Interviewer: The starting design is a nanobody against Gp29 from Enquatrovirus.

The target sequence is: MTRIPFLKPRKRTPKLYQKTTEDGLALNQKAIKAVSILVQGKQDAVALRLVVEQILVALTLAQVAKQEGKQETCKTALGALYWLYKDLADNFEMSMDKWQGISCVLALREGQELLSTLPKAEFKLAYTGAHKIVLGSSKDIFNHLKLFKAFYD

The nanobody sequence is: QVQLVESGGGMVQPGGSLRLSCAASGFSLSEYVTHWVRRAPGKGPEWVSTISSSGDLKYYADSVKGRFTISRDNAKNTLYLQMNSLKPEDTALYYCAKFLVYGRSSRFAFKYWGQGTQVTVSS

Predicted starting complex, target first:
């Protein structure tokens, strides 16, 4: 059950990568709401891609800030999302459980704090990297998430 | 060297209260999501509570919600679990933990926990 990518590359790349703190926080908050939708059992690939994108943003910001604990929180959530995408690949359905949801919210909150404290110059790297990954098919996203499998069976 | 040292356990009657402490060294609690976990006799680990790195998000197992409160003192680098209205089923060895690892069936394991502190609730 793969849907067309939610976002298209923008012709004016600097505009896509020059998000204000307010814009970044709004996307992060939308991702937190998307987690709630997924935990309720909705089969919403657009919501899932938004969650992946915003946690990848958070991970990159945590890496730039050299905050190992925040990186680990994000990696834990991405590992949980790996298993969600594996279920989608294996069973053509997905179901985010309460623990996967908590893990995602915790990672998004780390991103929220980083967006509030880091210089805007750091946002370009984070959004560019995350955007490239989530433009791919569900299979491409799944293959990227394998990088985080090492924390799970 | 990372260490977590739990204390504050003891024997208490049903309805009583205890406050557990977890002194952390080798890392800052404010940089990590941290957890309380318990292990009852003959059972595997059971998640009790989680606090976000910022300290403003707190989650509880259904069995303890409303009775237990997780908190943190960043200056002392110490995690707390306030346990009120204790029940015999709360009897367990209590640990604090730094890492949570998720598996396929949403099962999780913990890394970096100490010796634990025993809580015994009985008449």
């Amino acid at each position: 059950m793969t849907r067309i990518p939610f976002l298209k590359p923008r012709k004016r790349t600097p505009k896509l990568y020059q998000k204000t703190t307010e814009d970044g926080l709004a996307l992060n908050q939308k991702a937190i709401k998307a987690v709630s939708i997924l935990v309720q059992g909705k089969q919403d690939a657009v919501a899932l891609r938004l969650v992946v994108e915003q946690i990848l943003v958070a991970l990159t910001l945590a890496q730039v800030a050299k905050q190992e604990g925040k990186q680990e929180t994000c990696k834990t959530a991405l590992g949980a999302l790996y298993w969600l995408y594996k279920d989608l690949a294996d069973n053509f359905e997905m179901s985010m459980d309460k623990w996967q949801g908590i893990s995602c919210v915790l990672a998004l909150r780390e991103g929220q704090e980083l967006l509030s404290t880091l210089p805007k110059a750091e946002f370009k790297l984070a959004y560019t990297g995350a955007h490239k990954i989530v433009l791919g098919s569900s299979k491409d996203i799944f293959n990227h998430l394998k990088l985080f499998k090492a924390f799970y069976d | 060297q990372v260490q977590l040292v739990e204390s504050g356990g003891g024997m208490v009657q049903p309805g009583g209260s205890l406050r557990l402490s977890c002194a952390a060294s080798g890392f800052s609690l404010s940089e990590y999501v941290t957890h309380w976990v318990r292990r009852a006799p003959g059972k595997g680990p059971e998640w009790v509570s989680t606090i976000s790195s910022s300290g403003d998000l707190k989650y509880y197992a259904d069995s303890v919600k409303g009775r237990f409160t997780i908190s943190r003192d960043n200056a002392k680098n110490t995690l707390y679990l306030q346990m009120n209205s204790l029940k015999p089923e709360d009897t367990a060895l209590y640990y604090c933990a730094k890492f949570l690892v998720y598996g396929r069936s949403s099962r999780f394991a913990f890394k970096y926990w100490g010796q634990g502190t025993q809580v015994t609730v009985s008449s």

How do they sit together?

Designer: All the structures and binding outcomes here are computational estimates; none has been measured. Numbering runs sequentially along each chain, without an antibody scheme.

The nanobody covers a mostly helical surface. Its CDR1 loop lies against target G69, T73 and L106, while CDR2 reaches target I102, L106, R109 and E110. CDR3 meets the target's aromatic W83, W99 and Y152. From the framework, binder W47 rests on target W99, and binder D62 forms a salt bridge with target K98.

Interviewer: Binder V33 sits against target T73 and L106. What does V33T do?

Designer: It is predicted to be neutral, so valine stays. Threonine has a similar branched shape and hydrogen-bonds to target T73, perhaps just compensating for the nonpolar packing it gives up.

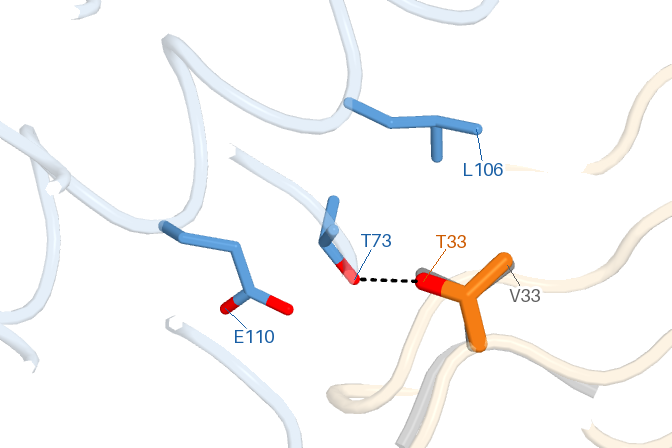
V33T near target T73, L106 and E110, with the old side chain gray, the new one orange and target residues blue. Here and below, any dashes link polar atoms that lie close in one sampled model; the text follows the consensus of the predictions, so the two can differ.

Interviewer: In CDR2, Y59 covers target I102 and L106. What about Y59N?

Designer: That variant is predicted to bind far worse. Asparagine still reaches target I102 but loses L106. A small polar amide probably cannot cover this hydrophobic patch as the ring does.

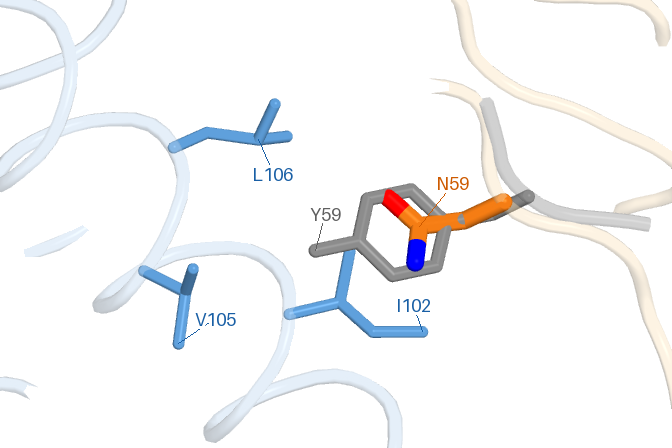
Y59N beside target I102, V105 and L106.

Interviewer: In CDR3, R104 leans on target W83 and forms a salt bridge with D87. How does R104P fare?

Designer: It comes out ahead in the prediction and becomes the working design. Proline gives up the salt bridge but stays against target W83, while binder Y102 gains packing with target A80 and W83 and a hydrogen bond to D97. Better seating of the loop may outweigh the lost charge pair.

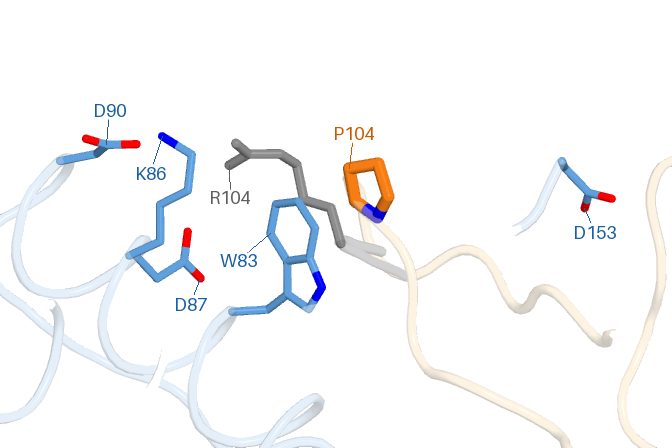
R104P with target W83, K86 and D87.

Interviewer: Binder Y32, in CDR1, lies over target G69. What happens with Y32G?

Designer: By the model, it is less likely to bind than the working design. Glycine only grazes target G69 and T73. Target G69 has no side chain, so a ring can lie close to the helix there, and removing it probably leaves a gap.

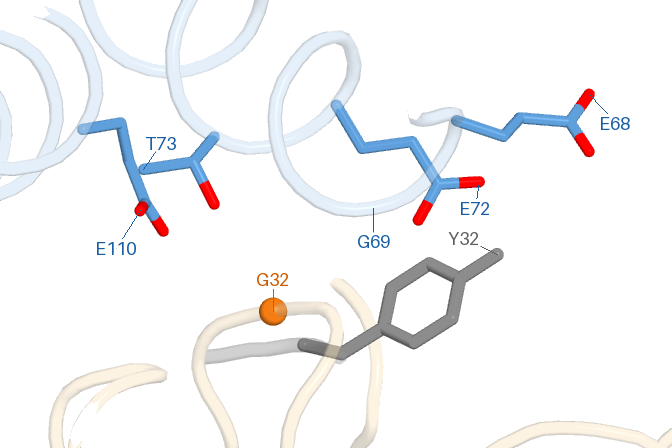
Y32G with target E68, G69, E72 and T73.

Interviewer: In CDR3, A109 just brushes target Y152. And A109Y?

Designer: The prediction is essentially unchanged, and alanine is kept. The tyrosine finds no lasting partner, so its bulk seems to go unused, although binder V101 gains contact with target F151.

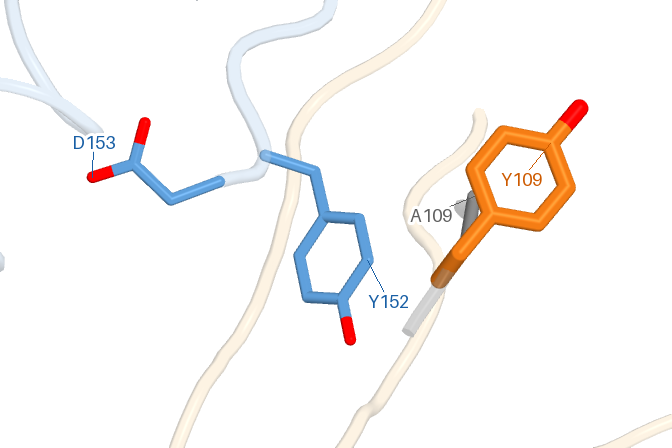
A109Y near target Y152 and D153.

Interviewer: T50 and S52 in CDR2 both skim target L106. What about T50M with S52I?

Designer: The pair is expected to make a far weaker binder, and the model cannot place it reliably on the target. There may be too little room for larger side chains, but neither substitution can be blamed individually.

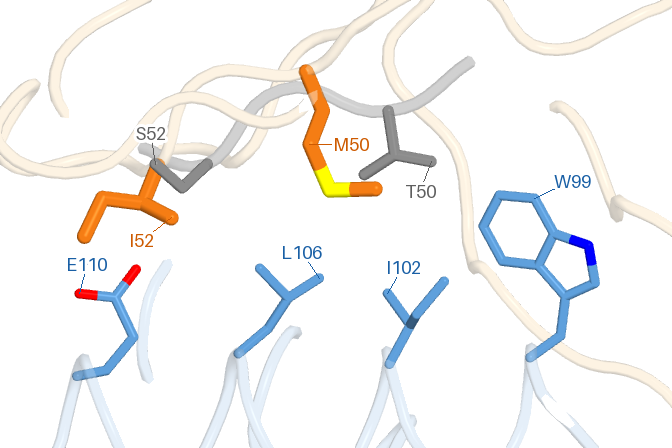
T50M and S52I with target W99, I102, L106 and E110.

Interviewer: Binder Y32 rests on target G69, and F108 in CDR3 on target W99. How do Y32R and F108S do together?

Designer: They come out far behind in the prediction, with no dependable bound arrangement. Removing two aromatic contacts is a plausible cause, though their shares cannot be separated.

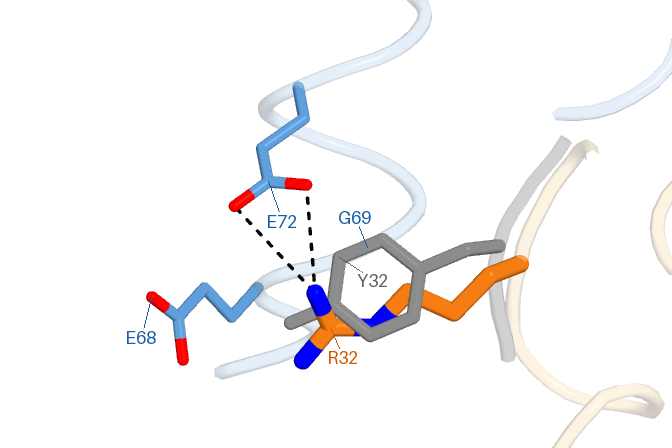
Y32R near target E68, G69 and E72.

Interviewer: Binder S53 hydrogen-bonds to target E110, and binder G103 lightly touches target W83. What follows from S53E plus G103P?

Designer: This variant is much less likely to bind, by the model, and its position is too uncertain to read contacts from. Glutamate could repel target E110, or proline could distort CDR3, or both.

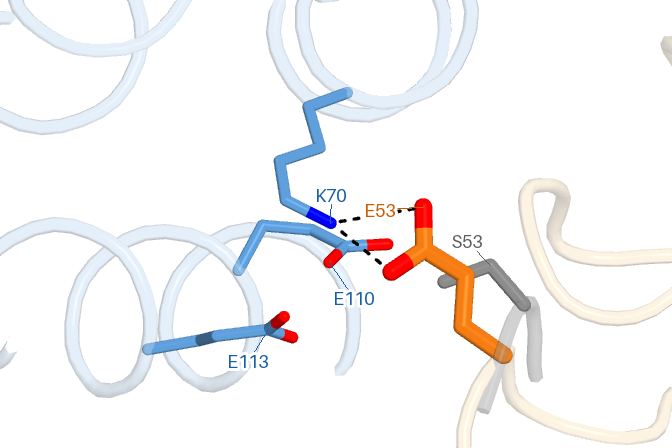
S53E with target K70, E110 and E113.

Interviewer: E31 in CDR1 is at the fringe of target G69 and K70. Does E31D matter?

Designer: It is predicted to be neutral and is not carried forward. Aspartate keeps the charge and the same faint contacts, so side-chain length seems to matter little here.

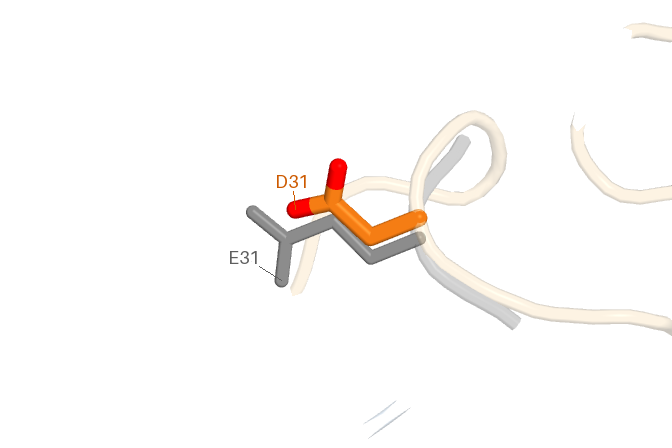
E31D, with no target residue close enough to be drawn.

Interviewer: S106 in CDR3 only just reaches target D97. What about S106Q?

Designer: It comes out level in the prediction, so serine stays. The longer glutamine hydrogen-bonds to target D97, but that may merely replace bonds both groups would make with water.

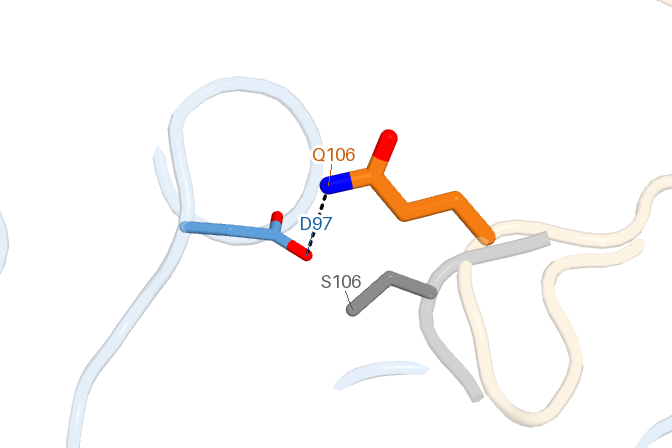
S106Q beside target D97.

Interviewer: Back at binder Y32, over target G69, what does Y32N do?

Designer: It is predicted to be strongly deleterious. Asparagine hardly meets target G69, and binder Y102 loses its packing against target A80, W83 and Q100. That suggests the CDR1 ring helps position the nanobody, with effects reaching CDR3.

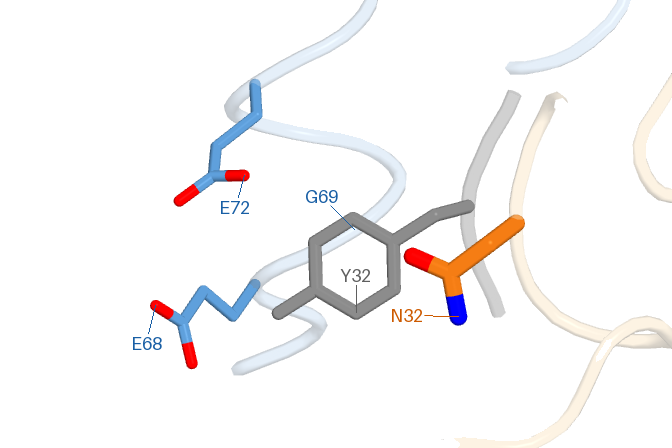
Y32N with target E68, G69 and E72.

Interviewer: L100 in CDR3 presses against target W99. How does L100I compare?

Designer: It is expected to bind about as well, and leucine remains. Isoleucine holds the same contact, although binder F108 loses its own with target W99. Either hydrophobic shape appears acceptable.

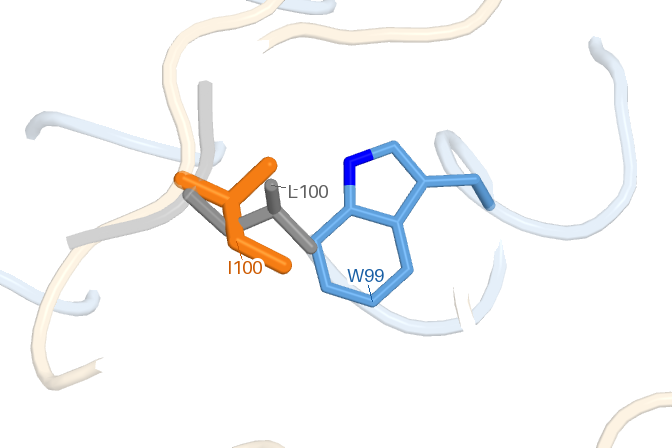
L100I beside target W99.

Interviewer: Binder G103 grazes target W83, and binder P104 rests against it. What about G103L with P104G?

Designer: The pair is predicted to bind better and becomes the working design. Both new residues touch target W83 only lightly, so the contacts do not explain the gain. Moving the flexible glycine along by one position might let CDR3 settle differently, but this variant cannot tell the two effects apart.

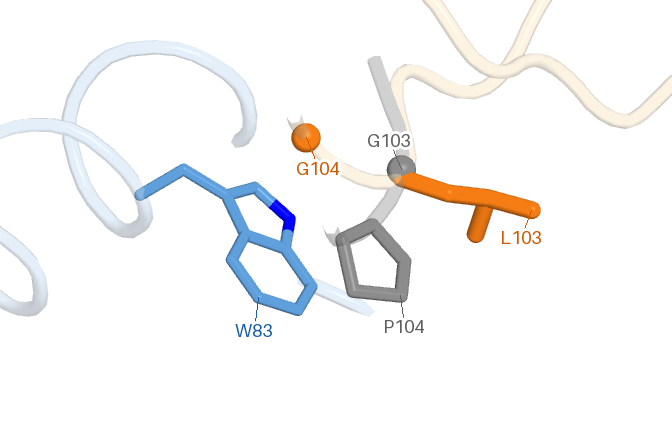
G103L and P104G with target W83.

Interviewer: Binder S52 has a glancing contact with target L106. What does S52D do?

Designer: It comes out behind in the prediction. Aspartate makes similarly little contact, and the salt bridge between binder D56 and target R109 disappears. A charge beside leucine may be poorly solvated, and it could also disturb the acidic D56 in the same loop.

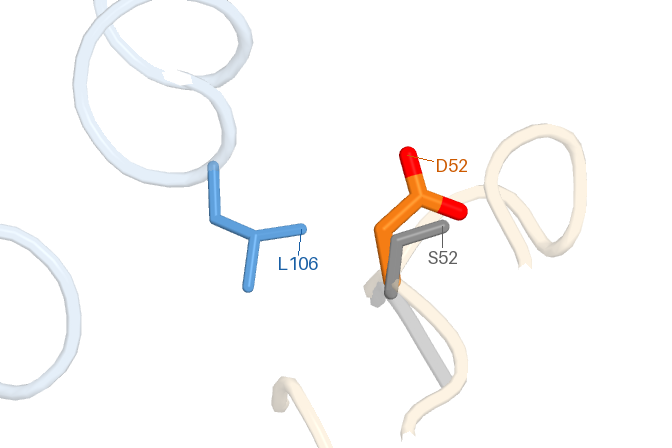
S52D beside target L106.

Interviewer: F99 in CDR3 lies against target E72. And F99G?

Designer: It is predicted to be beneficial and joins the working design. The glycine backbone hydrogen-bonds to target E72, and the binder's own K98 forms a salt bridge with that glutamate. Binder L100 gains packing and a backbone hydrogen bond with target T76. The ring was probably keeping these polar groups apart, and bringing them together seems to outweigh what binder Y102 and F108 lose at target W83, D97 and W99.

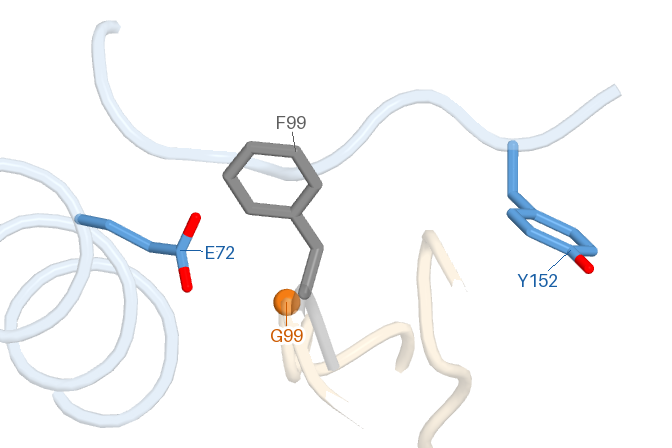
F99G with target E72 and Y152.

Interviewer: S105 in CDR3 now hydrogen-bonds to target D87. What happens with S105D?

Designer: Predicted binding is about the same, so serine is retained. Aspartate makes no stable target contact, which suggests that this hydrogen bond is dispensable.

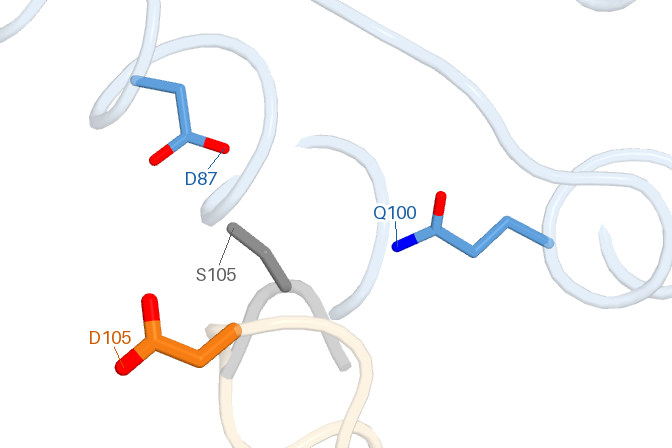
S105D near target D87 and Q100.

Interviewer: With binder S52 skimming target L106 and binder S105 bonded to target D87, what about S52W plus S105N?

Designer: That variant is predicted to bind far worse. Tryptophan spreads over target L106, R109 and E110 and hydrogen-bonds to E110, while asparagine finds no consistent partner. Meanwhile, binder D56 loses its salt bridge with target R109, and binder L57 comes off target L106. The large ring may displace its neighbours, though neither substitution appears alone to confirm that.

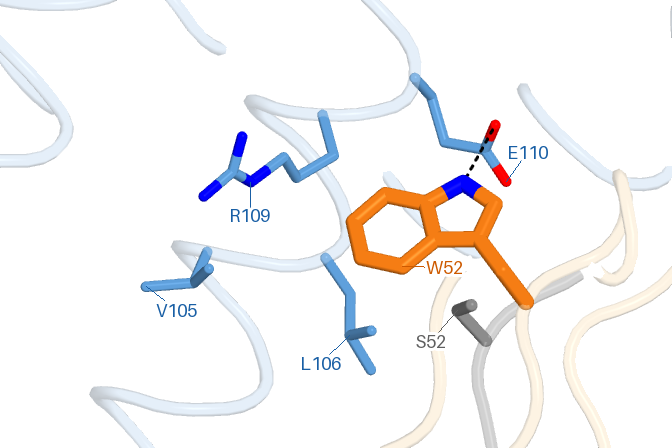
S52W with target V105, L106, R109 and E110.

Interviewer: Binder G104 makes slight contact with target W83. What does G104P do?

Designer: It is neutral in the prediction, and glycine stays. Proline restores packing against target W83, while binder S105 loses its bond to target D87. Since either residue serves, the earlier paired gain may owe more to G103L, although F99G has since changed the loop.

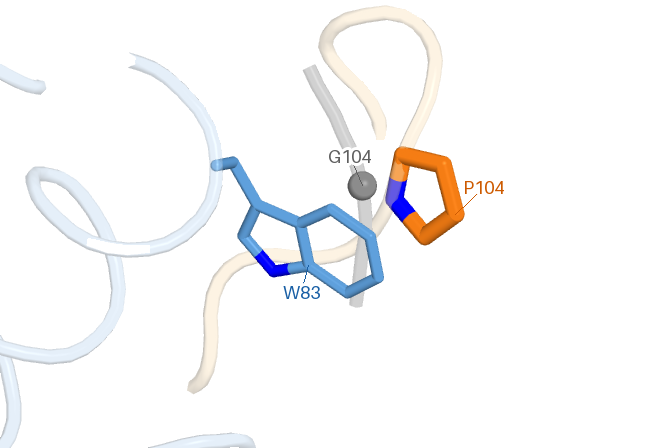
G104P beside target W83.

Interviewer: Which design ranks highest overall?

Designer: The one carrying F99G, G103L and R104G relative to the start. It is expected to be a far stronger binder than the starting design, and its interface is modelled with confidence.

Its sequence is: QVQLVESGGGMVQPGGSLRLSCAASGFSLSEYVTHWVRRAPGKGPEWVSTISSSGDLKYYADSVKGRFTISRDNAKNTLYLQMNSLKPEDTALYYCAKGLVYLGSSRFAFKYWGQGTQVTVSS

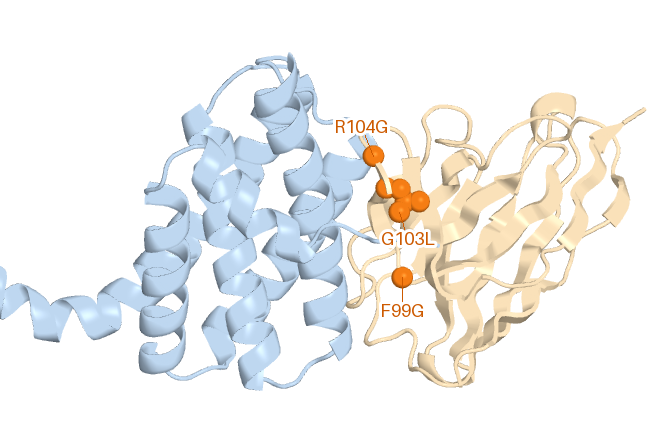
The final complex, with the target pale blue, the binder pale orange and side chains that differ from the start as orange spheres.

Interviewer: So what does this target want from a binder?

Designer: The predictions favor tyrosine at binder position 32, lying over target E68, G69 and E72, and another at 59, against target I102. Nearby, they favor small residues at binder 52 and 53, with S53 bonded to target E110 and room for binder D56 to pair with target R109. Binder V33 and L57 cover target L106, and the framework holds target K98 and W99.

In CDR3, they favor glycine over phenylalanine at 99, with the backbone and binder K98 engaging target E72, and binder L100 meeting target T76. Binder Y102 is extensively engaged, against target T76, A80, Q100 and S103, although no variant tests it. Leucine at binder 103 reaches target Y152 in the final model, and position 104 accepts glycine or proline.

They disfavor replacing the tyrosines at binder 32 or 59 with small residues, and placing an acid, or probably bulk, at 52. An extra hydrogen bond alone brings no predicted benefit at binder 33 or 106, so a new contact is best judged alongside what the rest of the interface gains or loses.